# Mutating a nanobody against an XRE family transcriptional regulator

The target is an XRE family transcriptional regulator from Actinomycetes.

Target sequence: MADASPEYLSIYGTLFLAGAVAAARDEDRAAVRAYLEEADESARRLGGDANHLWTAFGPTNVAIHRVTTAMDLGDVQVAIDLGPQLDTSALPTERRVRHAMETARALSAWNRTDEALSTLLDAERIAPEQVRHHALSRRFVQTWMRRGRRKPSFELAGLAQRVHVTASPL

Starting nanobody, numbered sequentially rather than by an antibody scheme: EVQLVESGGGLVQPGGSLRLSCAASDYSSNFDIMGWYRQAPGKGREFVAAITRDGKPVYADSVKGRFTISRDNSKNTVYLQMNSLRAEDTAVYYCAAIDTSGGFSDYWGQGTQVTVSS

Predicted complex (target, then binder):
């Protein structure tokens, strides 16, 4: 009988998460579900979030990938239902910010601009350089500036300055 | 841009052997996990084997004892030695690589055909 060590569970689960992302790119919804379930089972057996062999694998990372694959499949409503509720505080900074960026993208696509801005500002506090130099951040700000009727909010204007987007009159 | 290129596929009779290779190009960092998936016609991708940077392998139950995975970190290359091949091993074999050092980044090859026929 093969023992499922924490290292094996972490590698196995990580490989199925990678498979799920690939399946989402292929628009193979059945494979996405199957691979996420395999990863979820591995995370349940692991018993919690960990960082064996630098994978940062566990239940939280599986949930992040449910959001990612939902966005890749165009299921924006699923992403906004799941993304904002995840507590990613135990994960490495880069993963927390990546998840926050995906969540902001989903909220923005659903026209929930104030929540998307708040999410991006929280990510900027965690990793200023990662957010400020990301091309997606500039696109968010440009989009949100166009949606406004008048002068941008104090917070949006400040972010626009930090990502080097010029405020436009309405 | 990272590209993974598989090679070594082909036609072989049952009981035969093949050795697959997958090399990463245009990439300067080591991958933490490299591995193989396969996809038979009409089926989803199935995990085959993976190996960590420090050489720890993981195998699917269907290939244990017949397949051996190895890697050469200096070449960013992973190998799959496939022995005692069976008709059910017929599939397109895909290479995968995962970089977890600053986050999660996954890369996939275009696949190489393995056909086992009597």
């Amino acid at each position: 009988m093969a023992d499922a060590s924490p290292e094996y569970l972490s590698i196995y689960g990580t490989l199925f998460l990678a498979g799920a992302v690939a399946a989402a790119r292929d628009e193979d919804r059945a494979a996405v579900r199957a691979y996420l379930e395999e990863a979820d089972e591995s995370a349940r057996r692991l018993g919690g979030d960990a960082n064996h062999l630098w994978t940062a694998f566990g239940p939280t990372n599986v949930a992040i990938h449910r959001v990612t694959t939902a966005m890749d499949l165009g299921d924006v409503q699923v992403a906004i239902d799941l993304g904002p509720q995840l507590d990613t505080s135990a994960l490495p900074t880069e993963r927390r910010v990546r998840h926050a960026m995906e969540t902001a993208r989903a909220l923005s696509a659903w026209n929930r601009t104030d929540e998307a801005l708040s999410t991006l500002l929280d990510a900027e506090r965690i990793a200023p350089e990662q957010v400020r130099h990301h091309a997606l951040s500039r696109r968010f700000v440009q989009t949100w500036m166009r949606r406004g009727r008048r002068k941008p909010s104090f917070e949006l204007a400040g972010l626009a300055q930090r990502v080097h987007v010029t405020a436009s009159p309405l | 841009e990272v590209q993974l290129v598989e090679s070594g596929g082909g036609l072989v009779q049952p009981g035969g052997s093949l050795r697959l290779s997958c090399a990463a190009s245009d990439y300067s960092s080591n991958f933490d996990i490299m591995g193989w998936y396969r996809q038979a016609p009409g089926k989803g991708r199935e995990f085959v084997a993976a190996i960590t940077r420090d050489g720890k392998p993981v195998y699917a139950d269907s290939v244990k004892g017949r397949f051996t995975i190895s890697r050469d970190n200096s070449k960013n290359t992973v190998y799959l030695q496939m022995n005692s091949l069976r008709a059910e091993d017929t599939a397109v074999y895909y290479c995968a690589a995962i970089d977890t050092s600053g986050g999660f980044s996954d890369y996939w090859g275009q696949g190489t055909q393995v056909t086992v026929s009597s």

Nothing here comes from experiment: both the structures and the effects on binding are computed predictions.

## Mutant 1: F104N

The F104N variant is predicted to bind about as strongly as the starting nanobody. In CDR3, F104 rests against target T14, A18, H65 and R95, and its backbone hydrogen-bonds to target R98. Asparagine only grazes target T14, T55 and R95. The contacts don't explain why losing so much packing costs so little. The starting sequence remains the running best.

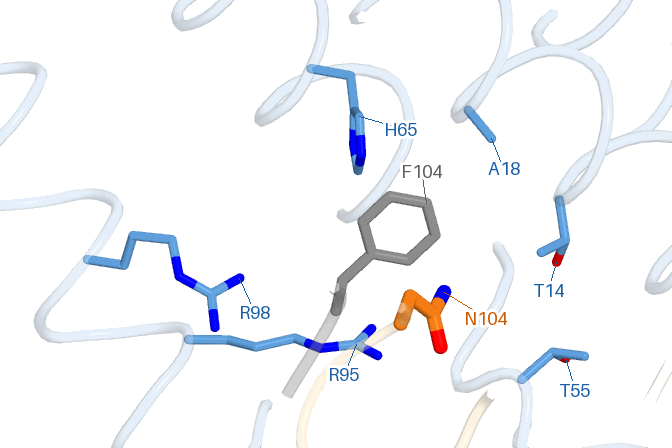
F104N, with the old side chain in gray, the new one in orange, and target T14, A18, T55, H65, R95 and R98 in blue. In every panel, a dashed line is a polar contact in that particular model; the text counts only contacts that most of the models share.

## Mutant 2: D32N

In terms of predicted binding, D32N is an improvement over the running best. D32 in CDR1 has no lasting contact with the target, whereas asparagine hydrogen-bonds to the backbone of target L53 and W54. The backbone of binder T100 also gains a hydrogen bond to target R95.

The two side chains are nearly the same size, but the amide can donate hydrogen bonds to backbone carbonyls and the carboxylate cannot, which likely explains the gain. D32N is carried forward.

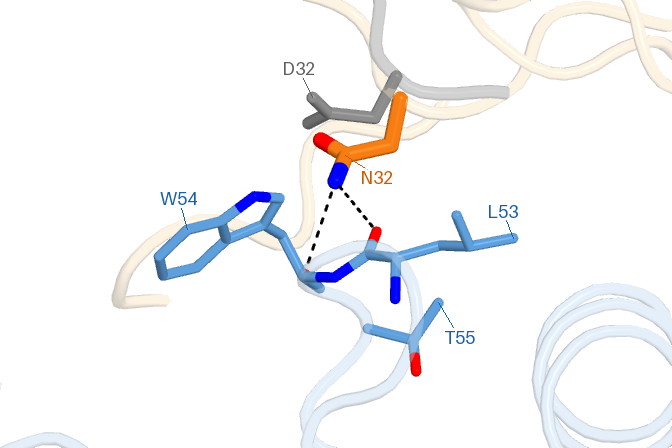
D32N beside target L53, W54 and T55.

## Mutant 3: T100I

Next to the running best, the T100I variant is predicted to bind the target worse. T100 in CDR3 hydrogen-bonds to the backbone of target W54, sits against target T55, and bonds to target R95 through its own backbone. Isoleucine only brushes W54 and R95.

The whole nanobody also shifts. Despite some new contacts with target Y8 and Y35, binder R45 loses its salt bridge to target D26, and binder Y37 its hydrogen bond to the target L15 backbone. Isoleucine keeps threonine's branching but has no hydroxyl, so that group may help hold the loop in place. T100 stays.

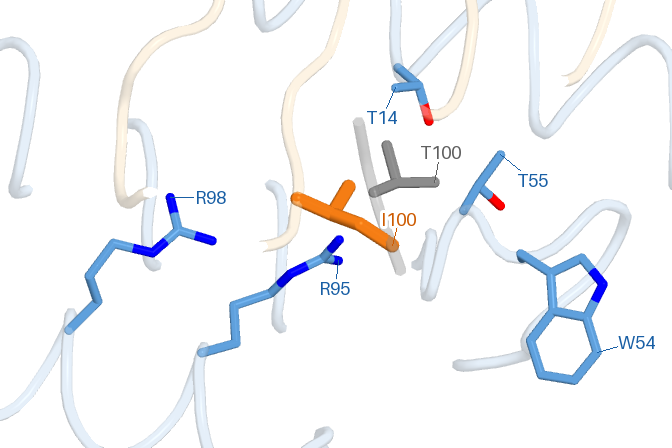
T100I with target T14, W54, T55, R95 and R98.

## Mutant 4: A50G/D54G/K56L

The A50G/D54G/K56L variant is expected to bind much more strongly. All three mutations are in CDR2. Glycine at 50 gives up most of alanine's contact with target L15, and glycine at 54 loses a marginal contact with target L53. L56 settles against target E7, which lysine hardly reached. Elsewhere, binder Y37 and F47 gain contacts with target Y35, and binder V58 with target I11.

Trimming two side chains may let this face of the nanobody seat more closely, but no single mutation can be credited. All three join the running best.

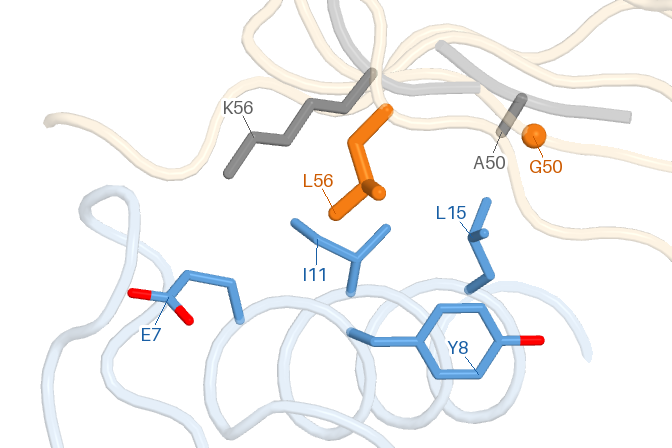
K56L and A50G with target E7, Y8, I11 and L15.

## Mutant 5: D106E

For computed binding, D106E is a step up from the running best. D106 in CDR3 already forms a salt bridge with target R25. Glutamate keeps it and also leans on target V21, while binder G102 and F104 gain contacts with target R95. A backbone hydrogen bond from binder E46 to target Y35 is lost. The extra methylene plausibly adds packing while keeping the charge within reach of the arginine. D106E is kept.

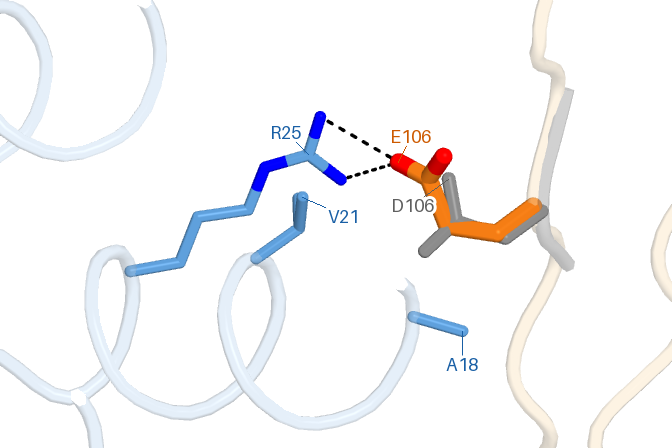
D106E near target A18, V21 and R25.

## Mutant 6: G50A/V58I/E106D

Compared with the running best, G50A/V58I/E106D binds far worse in the prediction. A50 regains its contact with target L15, and I58 in CDR2 touches the same residues as valine. D106 makes no salt bridge to target R25 here and only skims target A18 and V21. Binder L56 comes off target E7, and binder T100 and G102 lose their backbone bonds to target R95.

Undoing the helpful D106E probably contributes, and the restored methyl at 50 may interfere with seating, but their shares can't be separated. The mutant is dropped.

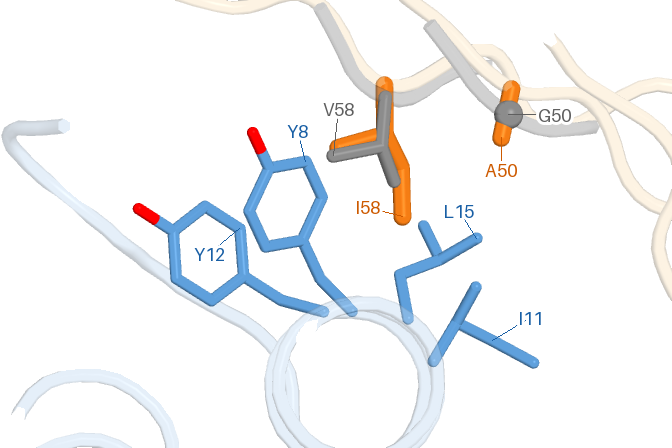
V58I and G50A with target Y8, I11, Y12 and L15.

## Mutant 7: F104P

The F104P variant is predicted to bind less strongly. Phenylalanine's packing gives way to faint contacts with target H65 and R98, and the backbone hydrogen bond to R98 disappears. Binder E106 also leaves target V21 and R25 for A18. Since asparagine was tolerated earlier with little packing, proline's restricted backbone may be disturbing the loop. The running best is unchanged.

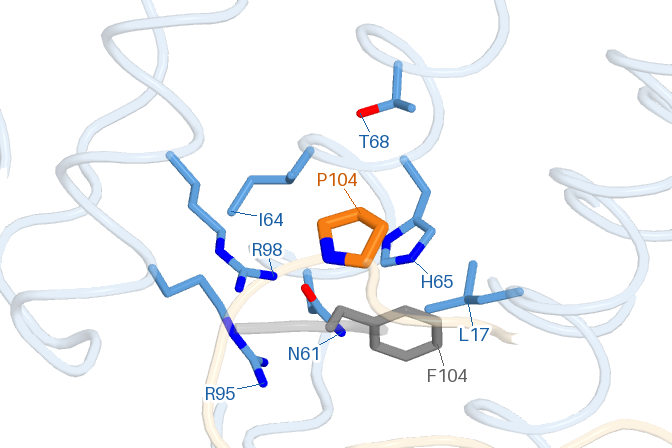
F104P among target L17, N61, H65, R95 and R98.

## Mutant 8: V58I

In terms of modelled binding, V58I is neither a gain nor a loss. Both side chains lie against target Y8, I11, Y12 and L15, so this hydrophobic patch seems to accept an extra carbon without rewarding it. That points to the two reversions as the likelier cause of the large loss in mutant 6. V58 is retained.

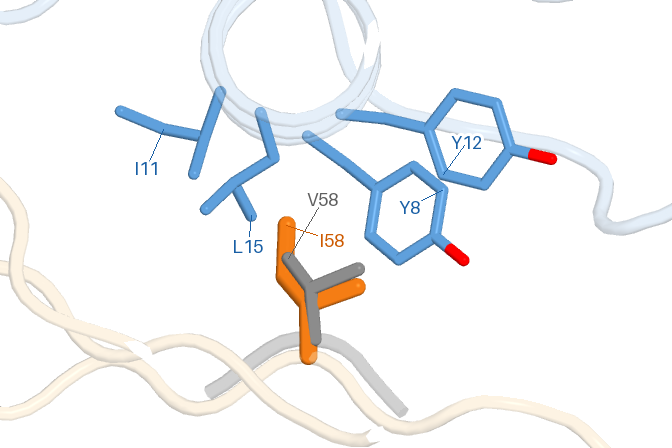
V58I against target Y8, I11, Y12 and L15.

## Mutant 9: L56Y/G102Y/F104N

Next to the running best, L56Y/G102Y/F104N is expected to bind worse. Y56 keeps leucine's contact with target E7, adds target Y8 and L53, and hydrogen-bonds to target S5 and the Y8 backbone. In CDR3, Y102 trades glycine's backbone bond to target R95 for packing against target E94. N104 hydrogen-bonds to target R95 but lacks phenylalanine's contacts with target T14 and A18.

Binder T100 loses its bond to target R95, and binder E106 its bridge to target R25. Disruption around CDR3 may outweigh the new contacts. None of these mutations is kept.

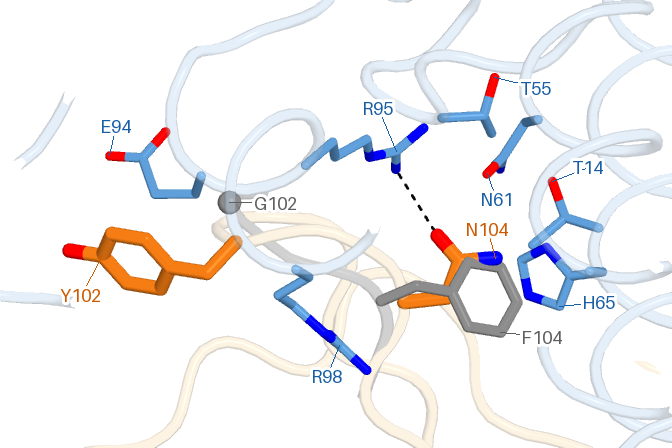
F104N and G102Y with target T14, H65, E94, R95 and R98.

## Mutant 10: N32Y/T100L/S105D

The N32Y/T100L/S105D variant has weaker predicted binding. Y32 lies against target W54 and L100 against target T55, but the hydrogen bonds that N32 and T100 made to target L53, W54 and R95 are gone. In CDR3, D105 forms a salt bridge with target R98, which serine scarcely contacted. That new charge pair apparently cannot make up for the lost hydrogen bonds, though its own effect is unknown. The set is discarded.

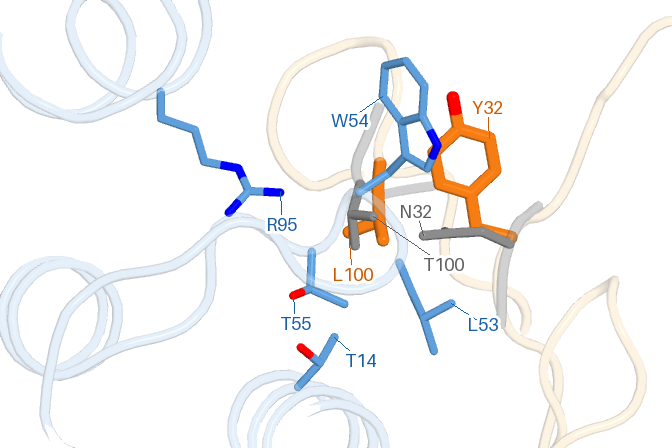
T100L and N32Y with target T14, L53, W54, T55 and R95.

## Mutant 11: F104L

In predicted binding, F104L is a step backward. Leucine keeps the contact with target H65 and the backbone bond to target R98, but loses target T14, A18 and R95. Binder G102 also loses its backbone bond to R95. Reduced packing can't be the whole explanation, because asparagine lost packing without penalty in the starting background. F104 stays.

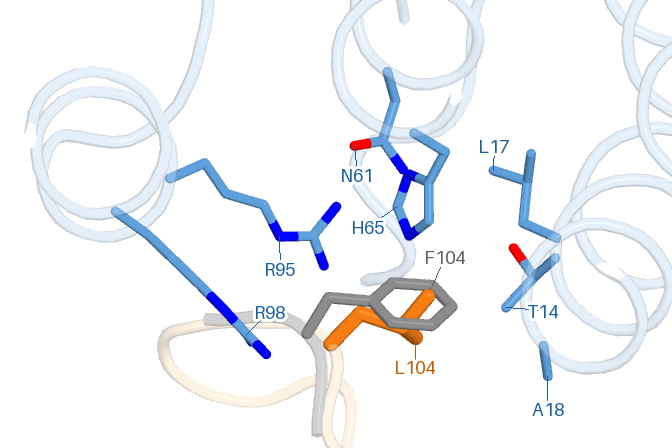
F104L among target T14, A18, H65, R95 and R98.

## Mutant 12: I33L/T100F/G102N

Against the running best, I33L/T100F/G102N is computed to bind worse. L33 in CDR1 covers target I11, T14 and L15 just as isoleucine does. F100 presses against target T14, W54 and T55 without threonine's hydrogen bonds, and N102 loses glycine's bond to target R95. The links from binder N32 to target L53 and from binder E106 to target R25 also break. This fits a need for the hydroxyl at 100, although the other mutations may contribute. None is carried forward.

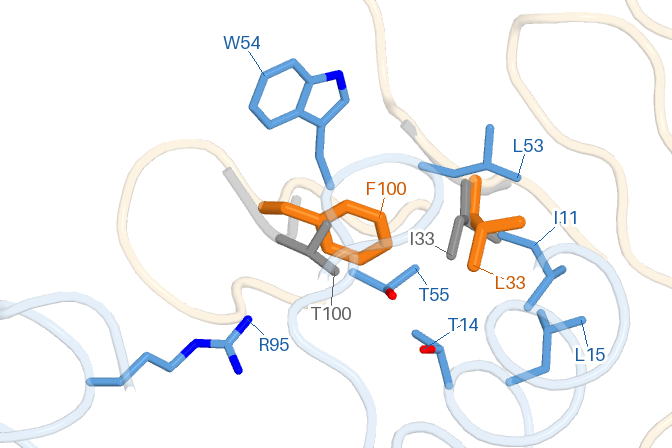
T100F and I33L with target I11, T14, L15, W54 and T55.

## Mutant 13: T52I/G103Q/F104M

The T52I/G103Q/F104M variant is predicted to bind about as strongly as the running best. I52 in CDR2 keeps target I11 and adds target L53. In CDR3, Q103 lies along target E94 and R98, and its backbone bond moves from E94 to R98. M104 preserves phenylalanine's contacts except for target A18. Binder E106 loses its bridge to target R25, so gains and losses may cancel. The running best stands.

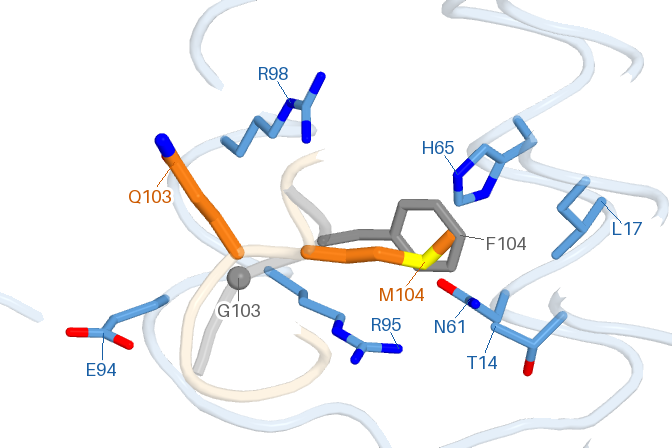
F104M and G103Q with target T14, H65, E94, R95 and R98.

## Mutant 14: F104W

For expected binding, F104W is about level with the running best. Tryptophan keeps target T14, A18 and H65 and the backbone bond to target R98, while exchanging target R95 for L17. The site seems to have room for a larger ring but offers no clear benefit, so F104 remains.

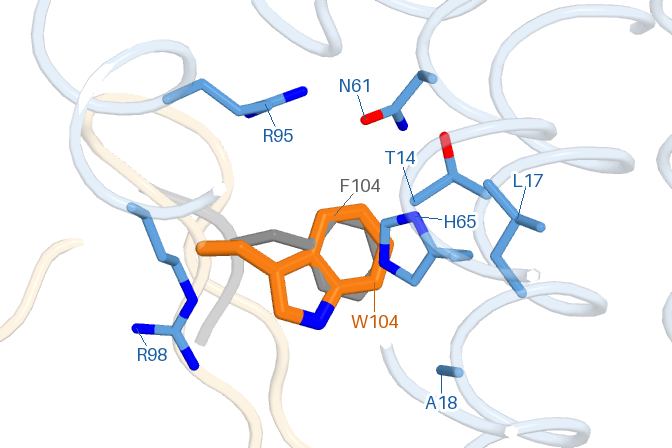
F104W among target T14, L17, A18, H65, R95 and R98.

## Mutant 15: Y59N

Next to the running best, the Y59N variant is modelled as binding about equally well. Either residue at this CDR2 position makes only glancing contact with target Y8, so there is probably little to gain or lose. Y59N is not adopted.

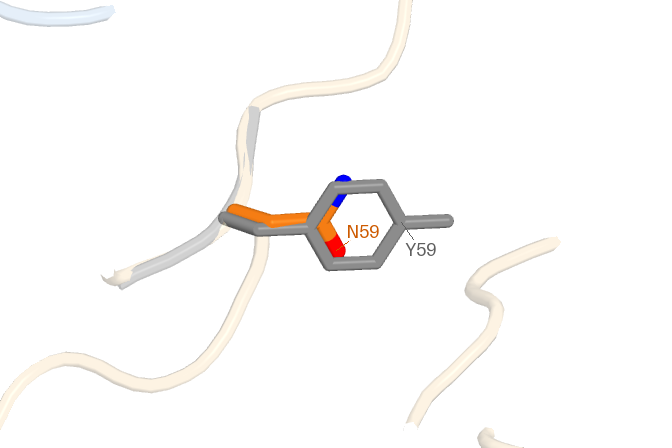
Y59N, with no target residue close enough to be drawn.

## The overall best and what this target wants

The best design is D32N/A50G/D54G/K56L/D106E. It is predicted to bind far better than the starting nanobody, and its interface is modelled with confidence.

Final sequence: EVQLVESGGGLVQPGGSLRLSCAASDYSSNFNIMGWYRQAPGKGREFVAGITRGGLPVYADSVKGRFTISRDNSKNTVYLQMNSLRAEDTAVYYCAAIDTSGGFSEYWGQGTQVTVSS

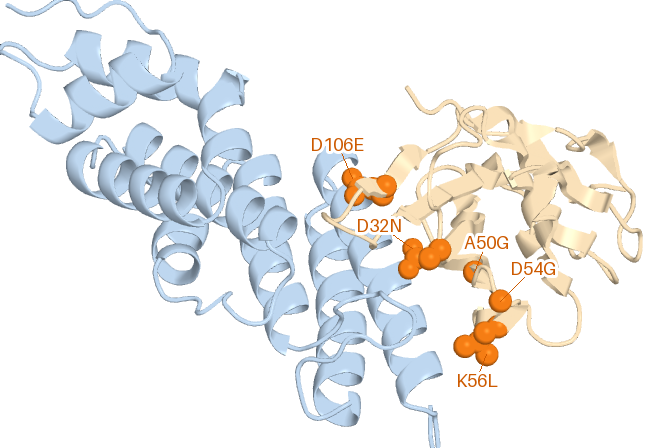
The final complex, with the target in pale blue, the binder in pale orange, and the side chains that differ from the start as orange spheres.

The predictions favor a largely hydrophobic surface over the target's helical stretch from E7 to A22, supplied by binder I33, F47, L56, V58, I98, F104 and W108. Framework Y37 and R45 add polar links to the target L15 backbone and D26, though no framework position was mutated. In CDR2, G50, G54 and L56 are favored as a set, and position 58 accepts valine or isoleucine.

Around that surface, they favor specific polar side chains on the binder: asparagine at 32 and threonine at 100 for the target backbone at L53 and W54, and glutamate at 106 for target V21 and R25. Glycine at 102 offers a backbone bond to target R95. Binder position 104 does about equally well with phenylalanine or tryptophan, while asparagine is neutral in the starting design and methionine appears in one neutral combination.

On these predictions, avoid hydrophobic replacements for T100, proline or leucine at 104, and reverting 50 and 106 together. Replacing N32 or G102 also looks risky, although that was only tried alongside other mutations. Extra contacts tend not to pay when they come at the cost of the loops' existing hydrogen bonds.